# Fitting a nanobody to a methionine-rich surface

Methionine is greasy and flexible, while an exposed peptide backbone is polar and makes directional hydrogen bonds. A binder meets both kinds of chemistry side by side on our target, a copper-binding protein from Azospira inquinata (possibly one domain of it). All structures and binding effects described here are inferred by computation, and none is measured.

Target sequence: MSPIPIAGQGTVPAESEAPAIPALIRKVDIAKARVMLTHAPVPSLHMSAMTMYFPVKDPAQLQGLKPGMKVQVVFSEREGRVEVAGIRAEE

Starting nanobody: QVQLVESGGGLVRTGGSLRLSCAASGSGFTILITKWYRQAPGLQREWIATIASNGNTDYASSVEGRFTGSRENEETVYLYLNNLEPEDTAVYYCEVLIEETMRLYWGQGTQVTVSS

The predicted pose of the binder on its target:
């Protein structure tokens, strides 16, 4: 059996999305759809580690997130706005 | 409305120094992150420095040790260009992230010309 899941079998996943960045949740502001993160450096955006609020692209992603949780965050820049495109709890 | 004002460019001899500034005009705006870029004629825009509101800085290898960024206050960031070389001739741009809007704004660019 040699059906080739060609390069797509993921030794090198096709195109990479922006990498996930480890962070710690400091506050969750559901009403304003934002989350305060202490995050690791984000090299693709030339952004150092810091603590600040970020708006969240999809507010539903904040459901279940609490201060003190460790998360993996995908940042994006869309139309001049920096935001959390994805966020998920570690473990 | 946020307006970014860049200044400090000019003509300087090799070995000279300049101070560029990037300022958000209007009251109540806080710069969270300033990124500096430059673009020489015929080349792609090159990232050269990032200055964060917490004081952290990061530099491209091409300028590390010669350029120093600092945050003067919530509305103004400087980039000190030292030991300038003709290869540093370019239009320098700042791009800032403003806390109140979470948007990135670009300045108009300021010309730096280094003569031999």
């Amino acid at each position: 059996m040699s059906p080739i899941p060609i390069a797509g079998q993921g030794t090198v996943p096709a195109e990479s999305e922006a990498p996930a960045i480890p962070a710690l949740i400091r506050k969750v502001d559901i009403a304003k759809a934002r989350v305060m993160l202490t995050h690791a450096p984000v090299p693709s955006l030339h952004m150092s580690a810091m603590t600040m609020y970020f708006p969240v692209k999809d507010p539903a992603q904040l459901q279940g997130l609490k201060p003190g949780m460790k998360v993996q965050v995908v940042f994006s820049e869309r139309e001049g706005r920096v935001e959390v495109a994805g966020i998920r709890a570690e473990e | 409305q946020v307006q970014l004002v860049e200044s400090g460019g000019g003509l300087v001899r090799t070995g000279g120094s300049l101070r560029l500034s990037c300022a958000a005009s209007g009251s109540g705006f806080t710069i969270l992150i300033t990124k500096w870029y430059r673009q020489a004629p015929g080349l792609q825009r090159e990232w050269i420095a990032t200055i964060a509101s917490n004081g952290n800085t990061d530099y491209a290898s091409s300028v590390e040790g010669r350029f120093t960024g600092s945050r003067e206050n919530e509305e103004t960031v400087y980039l000190y260009l030292n030991n300038l070389e003709p290869e540093d001739t370019a239009v320098y741009y700042c791009e800032v992230l403003i806390e109140e809007t979470m948007r990135l704004y670009w300045g108009q660019g300021t010309q730096v010309t280094v003569s031999s």

Numbering runs sequentially along each chain and follows no antibody scheme. Mutations are always in the nanobody, and each mutant is compared with the parent, the best design so far.

## CDR3 and its neighbors along the target's strands

Leu32His + Ile33Met + Met102Trp ranks worse than the starting nanobody. In the parent's CDR1, Leu32 rests on target Met52, and Ile33 on Met47 and Met50. In CDR3, Met102 lies against target Met52, Phe54 and Pro55 and forms a backbone hydrogen bond with Val82. The mutant cannot be placed reliably, perhaps because polar histidine or bulky tryptophan disturbs this nonpolar packing.

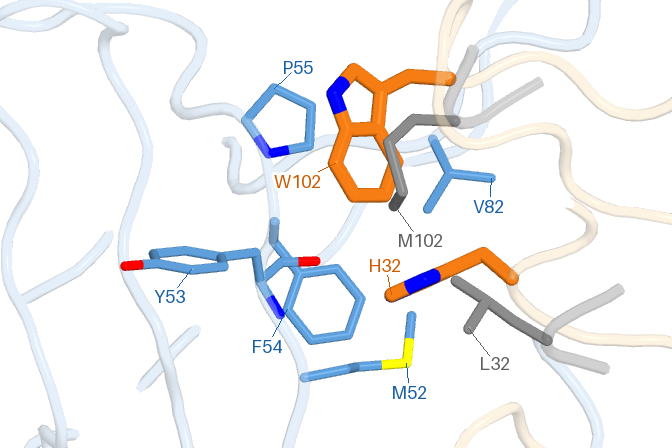
Met102Trp and Leu32His, with old side chains gray, new ones orange, and target Met52, Tyr53, Phe54, Pro55 and Val82 blue. The close-ups each come from a single predicted structure, whose polar contacts are dashed; some don't hold up in repeat predictions, and the text doesn't count them.

Predicted affinity falls with Ile33Val + Leu97Gln + Arg103Tyr. Valine shortens a methionine-facing side chain, and glutamine puts an amide where CDR3's Leu97 touches target Val82. Tyrosine replaces an arginine that hydrogen-bonds to the backbone of target Glu79 and lies along Gly80 and Arg81. No dependable complex emerges, and any of these changes could be responsible.

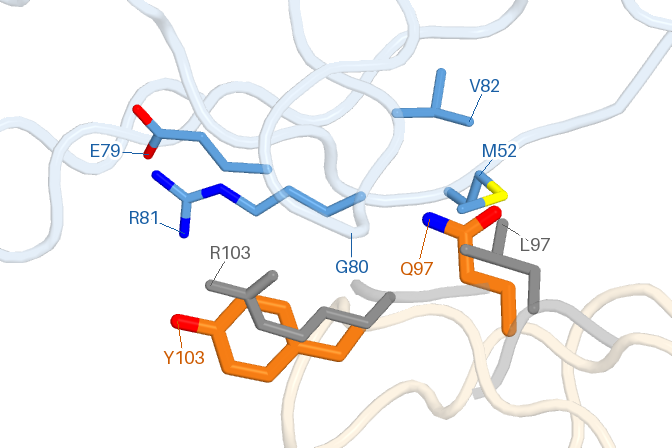
Arg103Tyr and Leu97Gln near target Met52 and Glu79 through Val82.

Thr50Tyr + Met102Phe + Arg103Ser is far less likely to bind, by the model. Besides altering CDR3, it puts a large ring in place of CDR2's Thr50, which hydrogen-bonds to the backbone of target His46. The new contacts are uncertain, but crowding and lost hydrogen bonds are both plausible.

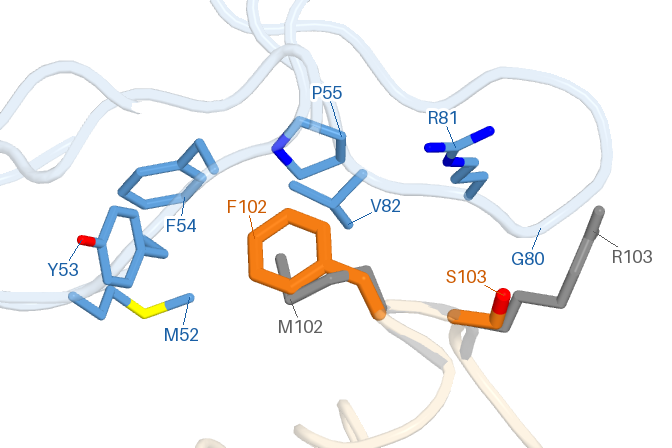
Met102Phe and Arg103Ser overlaid on the parent's pose, near target Met52, Phe54, Pro55 and Arg81.

Ser53Tyr + Met102Val + Leu104Ile ranks far worse. In the parent, Ser53 of CDR2 only grazes target Met50, while Leu104 of CDR3 meets target Glu77 and Val82 and pairs its backbone with Gly80. Valine may lack methionine's reach at 102, though without a trustworthy structure or separate mutants the cause stays open.

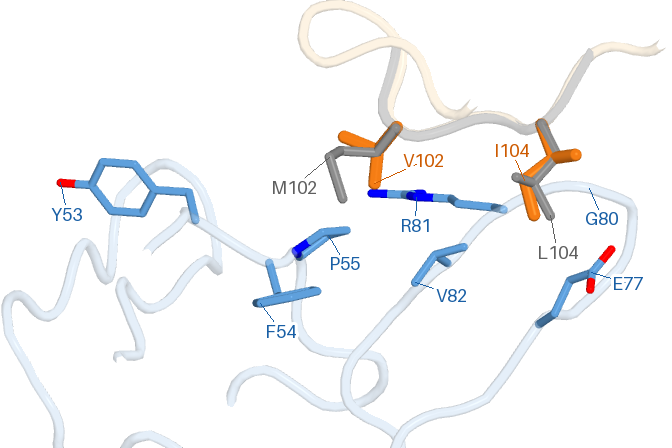
Met102Val and Leu104Ile overlaid on the parent's pose, near target Phe54, Pro55, Glu77 and Val82.

With Arg103Trp alone, predicted affinity falls sharply. The binding geometry becomes uncertain, and this time the effect belongs to one position. A rigid indole probably cannot imitate arginine, whose flexible stem and hydrogen-bonding tip suit the target's backbone around Glu79.

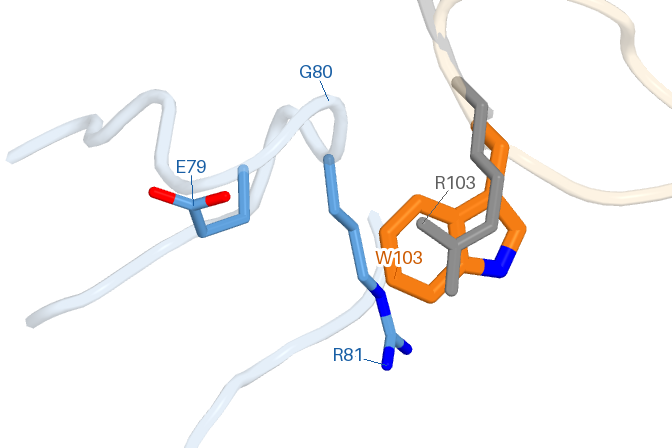
Arg103Trp beside target Glu79, Gly80 and Arg81.

Leu104Pro ranks far worse, and no clear binding mode emerges. Proline has no amide hydrogen to donate, and its ring restricts the main chain. Either property could spoil the backbone pairing that leucine makes with target Gly80.

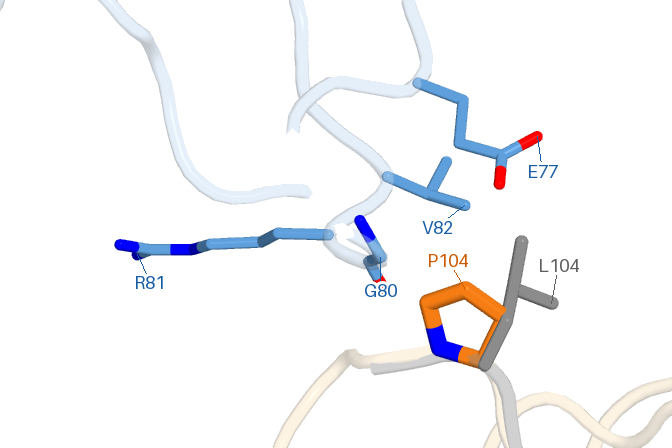
Leu104Pro overlaid on the parent's pose, with target Glu77, Gly80, Arg81 and Val82.

## CDR1 and CDR2 around target Met50

Ile33Leu leaves predicted affinity about the same. Isoleucine touches target Met47 and Met50, whereas leucine keeps only Met47. The position apparently tolerates a reshaped hydrocarbon of equal size, but nothing is gained and Ile33 stays.

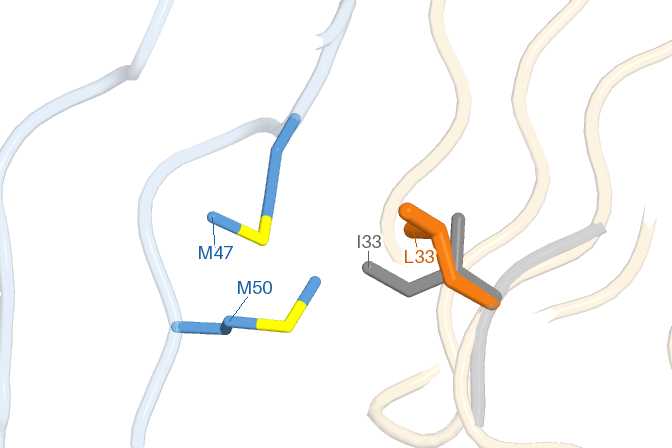
Ile33Leu beside target Met47 and Met50, with the parent overlaid on the mutant's pose.

By the model, Ala52Phe makes binding far less likely. In the parent, this CDR2 methyl group already sits against target Met50. The mutant has no reliable placement, which suggests too little room for an added benzene ring, however well aromatics can pair with methionine.

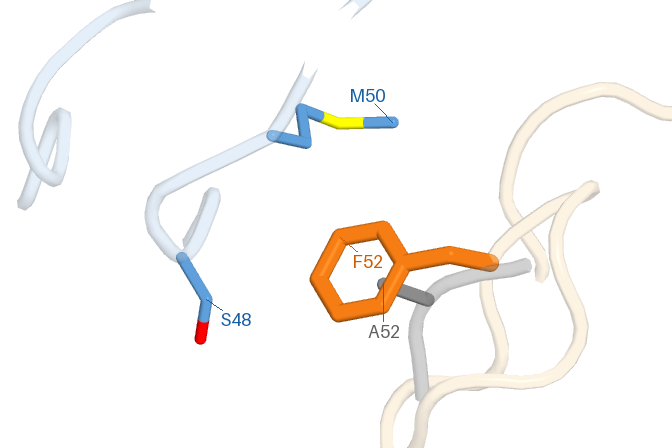
Ala52Phe beside target Ser48 and Met50.

Thr57Gln ranks about level with the parent and is not kept. Neither side chain makes a lasting contact with the target, so this CDR2 position probably contributes little directly.

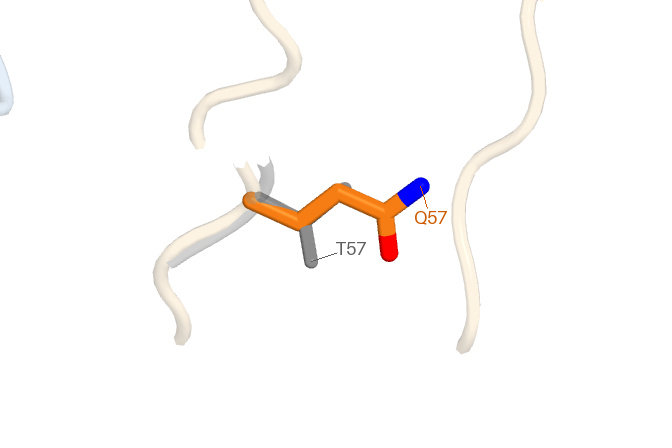
Thr57Gln, with the parent overlaid on the mutant's pose and no target residue near enough to draw.

## Position 104 and the surrounding loops

Predicted affinity falls with Leu104Val, and the mutant's contacts cannot be assigned. Valine retains the backbone amide but is a carbon shorter than leucine, so it may fill the space by target Glu77 and Val82 less well.

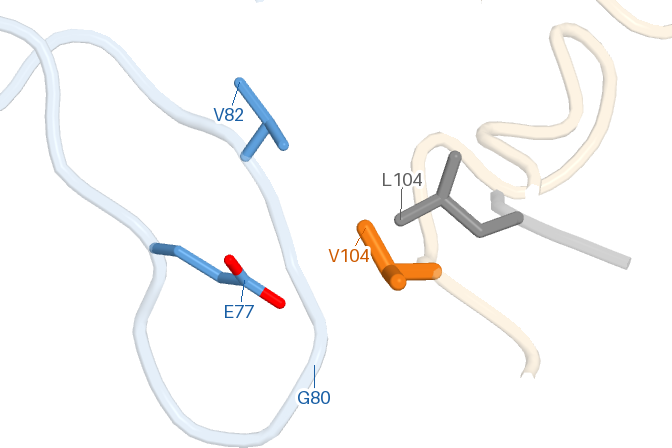
Leu104Val beside target Glu77, Gly80 and Val82.

Predicted affinity rises sharply with Leu104Phe. Phenylalanine keeps the contact with target Val82 and the backbone bond to Gly80, and trades Glu77 for Met47. A polarizable thioether is a good partner for an aromatic ring, which may explain the gain. Elsewhere, nanobody Asp58 acquires a hydrogen bond to target Ser48. This mutant becomes the parent.

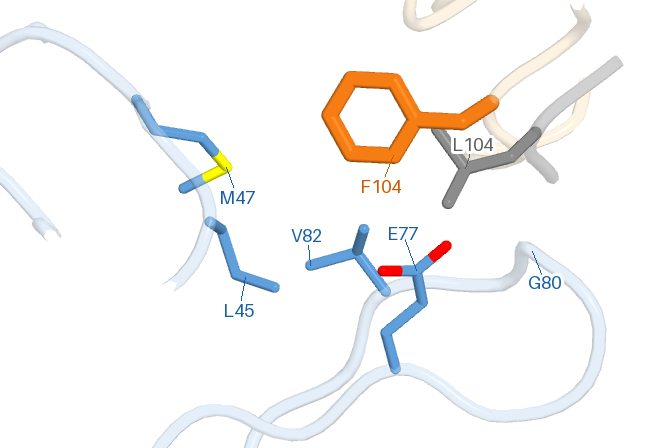
Leu104Phe among target Leu45, Met47, Glu77, Gly80 and Val82.

Leu32Ala + Asn56Ile + Phe104Ile ranks far better than that new parent. Ala32 still touches target Met52. In CDR2, Ile56 leans on target Ser48, giving up asparagine's hydrogen bond to the Ala49 backbone. Ile104 exchanges target Met47 for Glu77 while retaining Val82 and the bond to Gly80.

The effects spread: nanobody Ala52 now meets target Met50, Met102 settles against target Val82, and nanobody Glu95 is no longer close to the like-charged target Glu77. The Asp58 hydrogen bond disappears, as does Arg103's contact with target Gly80. The interface may have reseated with better packing and less repulsion, but this comparison credits no single mutation. All three are carried forward.

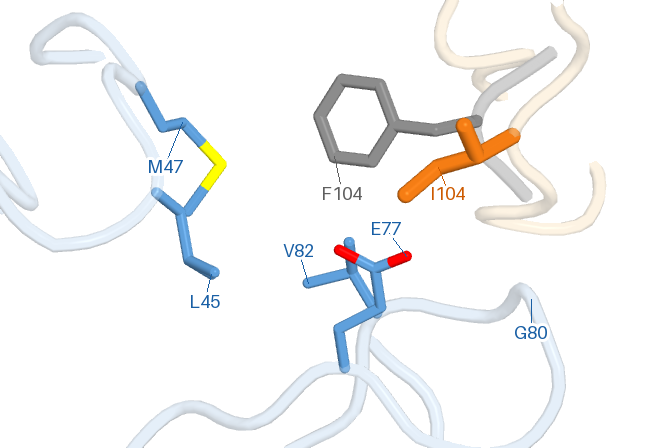
Phe104Ile among target Leu45, Met47, Glu77, Gly80 and Val82.

Ile33Met + Ser53Arg + Ile104Arg is much less likely to bind, by the model. It alters the packing on target Met47 and Met50, adds a long cation where serine only brushes Met50, and puts another beside target Val82. Although Glu77 offers an opposite charge nearby, burying arginine may cost too much. No convincing complex is available to check this.

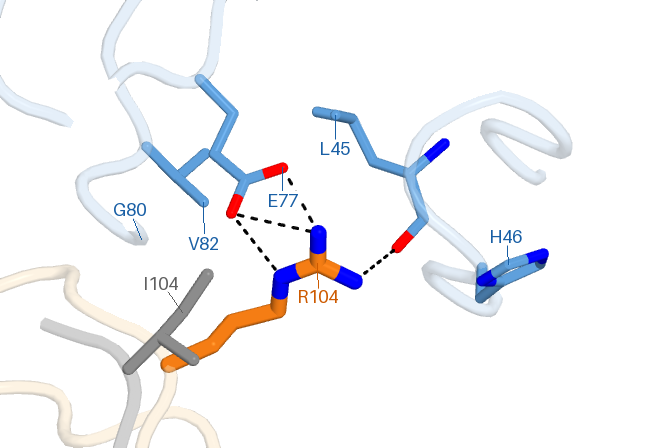
Ile104Arg near target Leu45, His46, Glu77, Gly80 and Val82.

Ala32Ser + Met102Arg + Ile104Phe ranks far worse, with its contacts unresolved. Serine brings a hydroxyl toward target Met52, and arginine brings charge to the nonpolar patch of Met52, Phe54, Pro55 and Val82. Since phenylalanine at 104 is favored in an earlier background, the polar changes are likelier culprits, though neither is isolated.

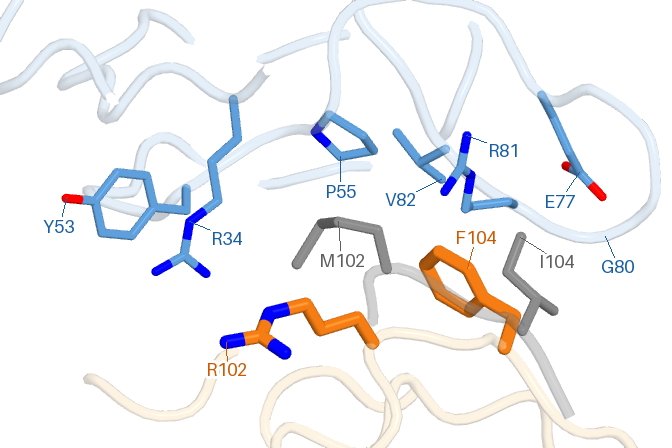
Met102Arg and Ile104Phe overlaid on the parent's pose, near target Arg34, Tyr53, Pro55, Glu77 and Val82.

## The target's stretch from His46 to Met52

With Ala32Leu, which restores the starting residue, predicted affinity falls steeply. Both side chains touch target Met52, so the differences lie elsewhere. Nanobody Asn54 loses its hydrogen bond to the target's Ala49 backbone, Met102 loses its packing against target Val82, and Glu95 again approaches target Glu77. Relief of a like-charge pairing between nanobody Arg103 and target Arg81 evidently does not compensate. This reversal isolates the value of alanine in this background, where its small size may let the other loops seat better.

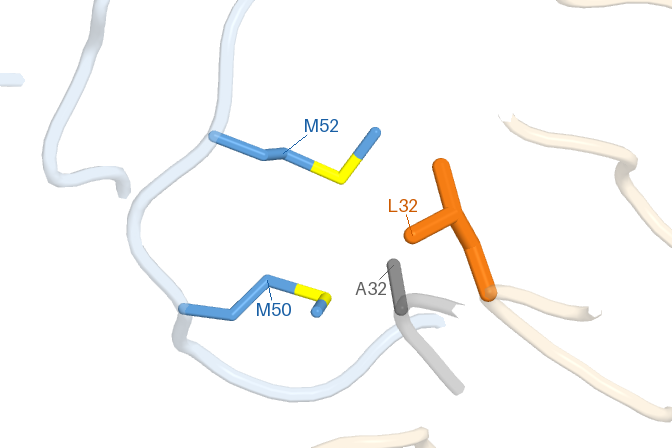
Ala32Leu beside target Met50 and Met52.

Thr50Ile + Ile56Val + Leu97Phe ranks far worse. It removes the hydroxyl from a residue bonded to target His46's backbone, trims the side chain on target Ser48, and enlarges the one on Val82. Each could hurt, and the uncertain structure cannot distinguish among them.

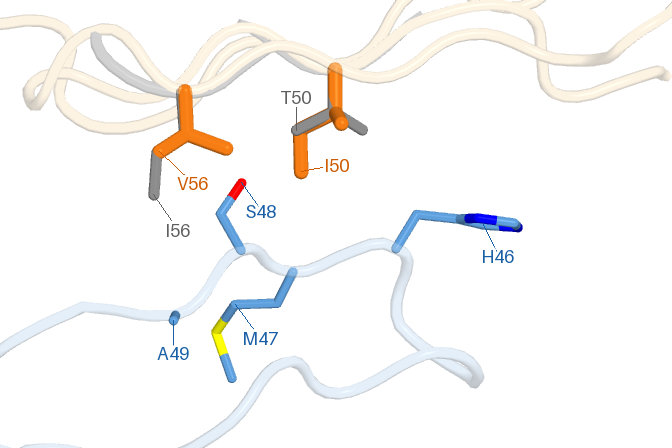
Thr50Ile and Ile56Val overlaid on the parent's pose, with target His46, Met47, Ser48 and Ala49.

## The whole interface

The best design is Leu32Ala + Asn56Ile + Leu104Ile relative to the start. It ranks far better than the starting nanobody, and its interface is predicted with confidence.

Final sequence: QVQLVESGGGLVRTGGSLRLSCAASGSGFTIAITKWYRQAPGLQREWIATIASNGITDYASSVEGRFTGSRENEETVYLYLNNLEPEDTAVYYCEVLIEETMRIYWGQGTQVTVSS

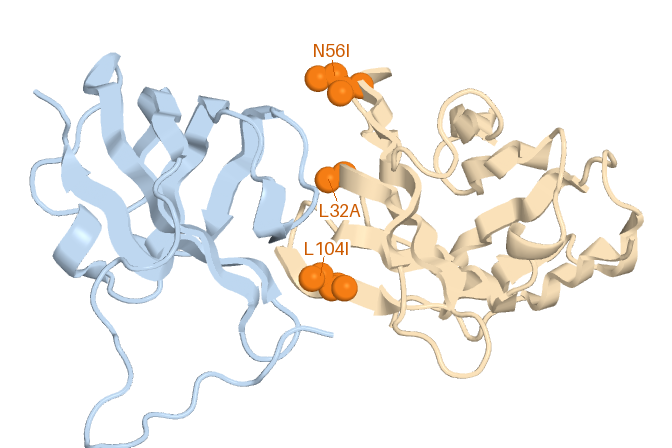
The final complex, with the target pale blue, the nanobody pale orange, and the side chains of Leu32Ala, Asn56Ile and Leu104Ile as orange spheres.

The predictions favor a CDR3 that pairs its backbone with target Gly80 and Val82. Flexible Met102 covers the nonpolar patch, Leu97 adds packing on Val82, and Arg103 bonds to the target's Glu79 backbone. The case for Met102 and Leu97 is indirect, since neither is changed alone. Position 104 calls for a substantial hydrophobic side chain: phenylalanine outranks leucine, and isoleucine serves in the best design without being shown superior on its own.

Facing the target's methionines, the model prefers small alanines at nanobody positions 32 and 52, with isoleucine or leucine at 33. Along target residues 45 to 49, the best design keeps backbone hydrogen bonds from nanobody Lys35, Thr50 and Asn54, with packing from Trp47 and Ile56.

The clearest predicted liabilities are leucine at 32, phenylalanine at 52, tryptophan at 103, and proline or valine at 104. More tentatively, the predictions argue against charge at 102 or 104, and for keeping nanobody Glu95 away from target Glu77.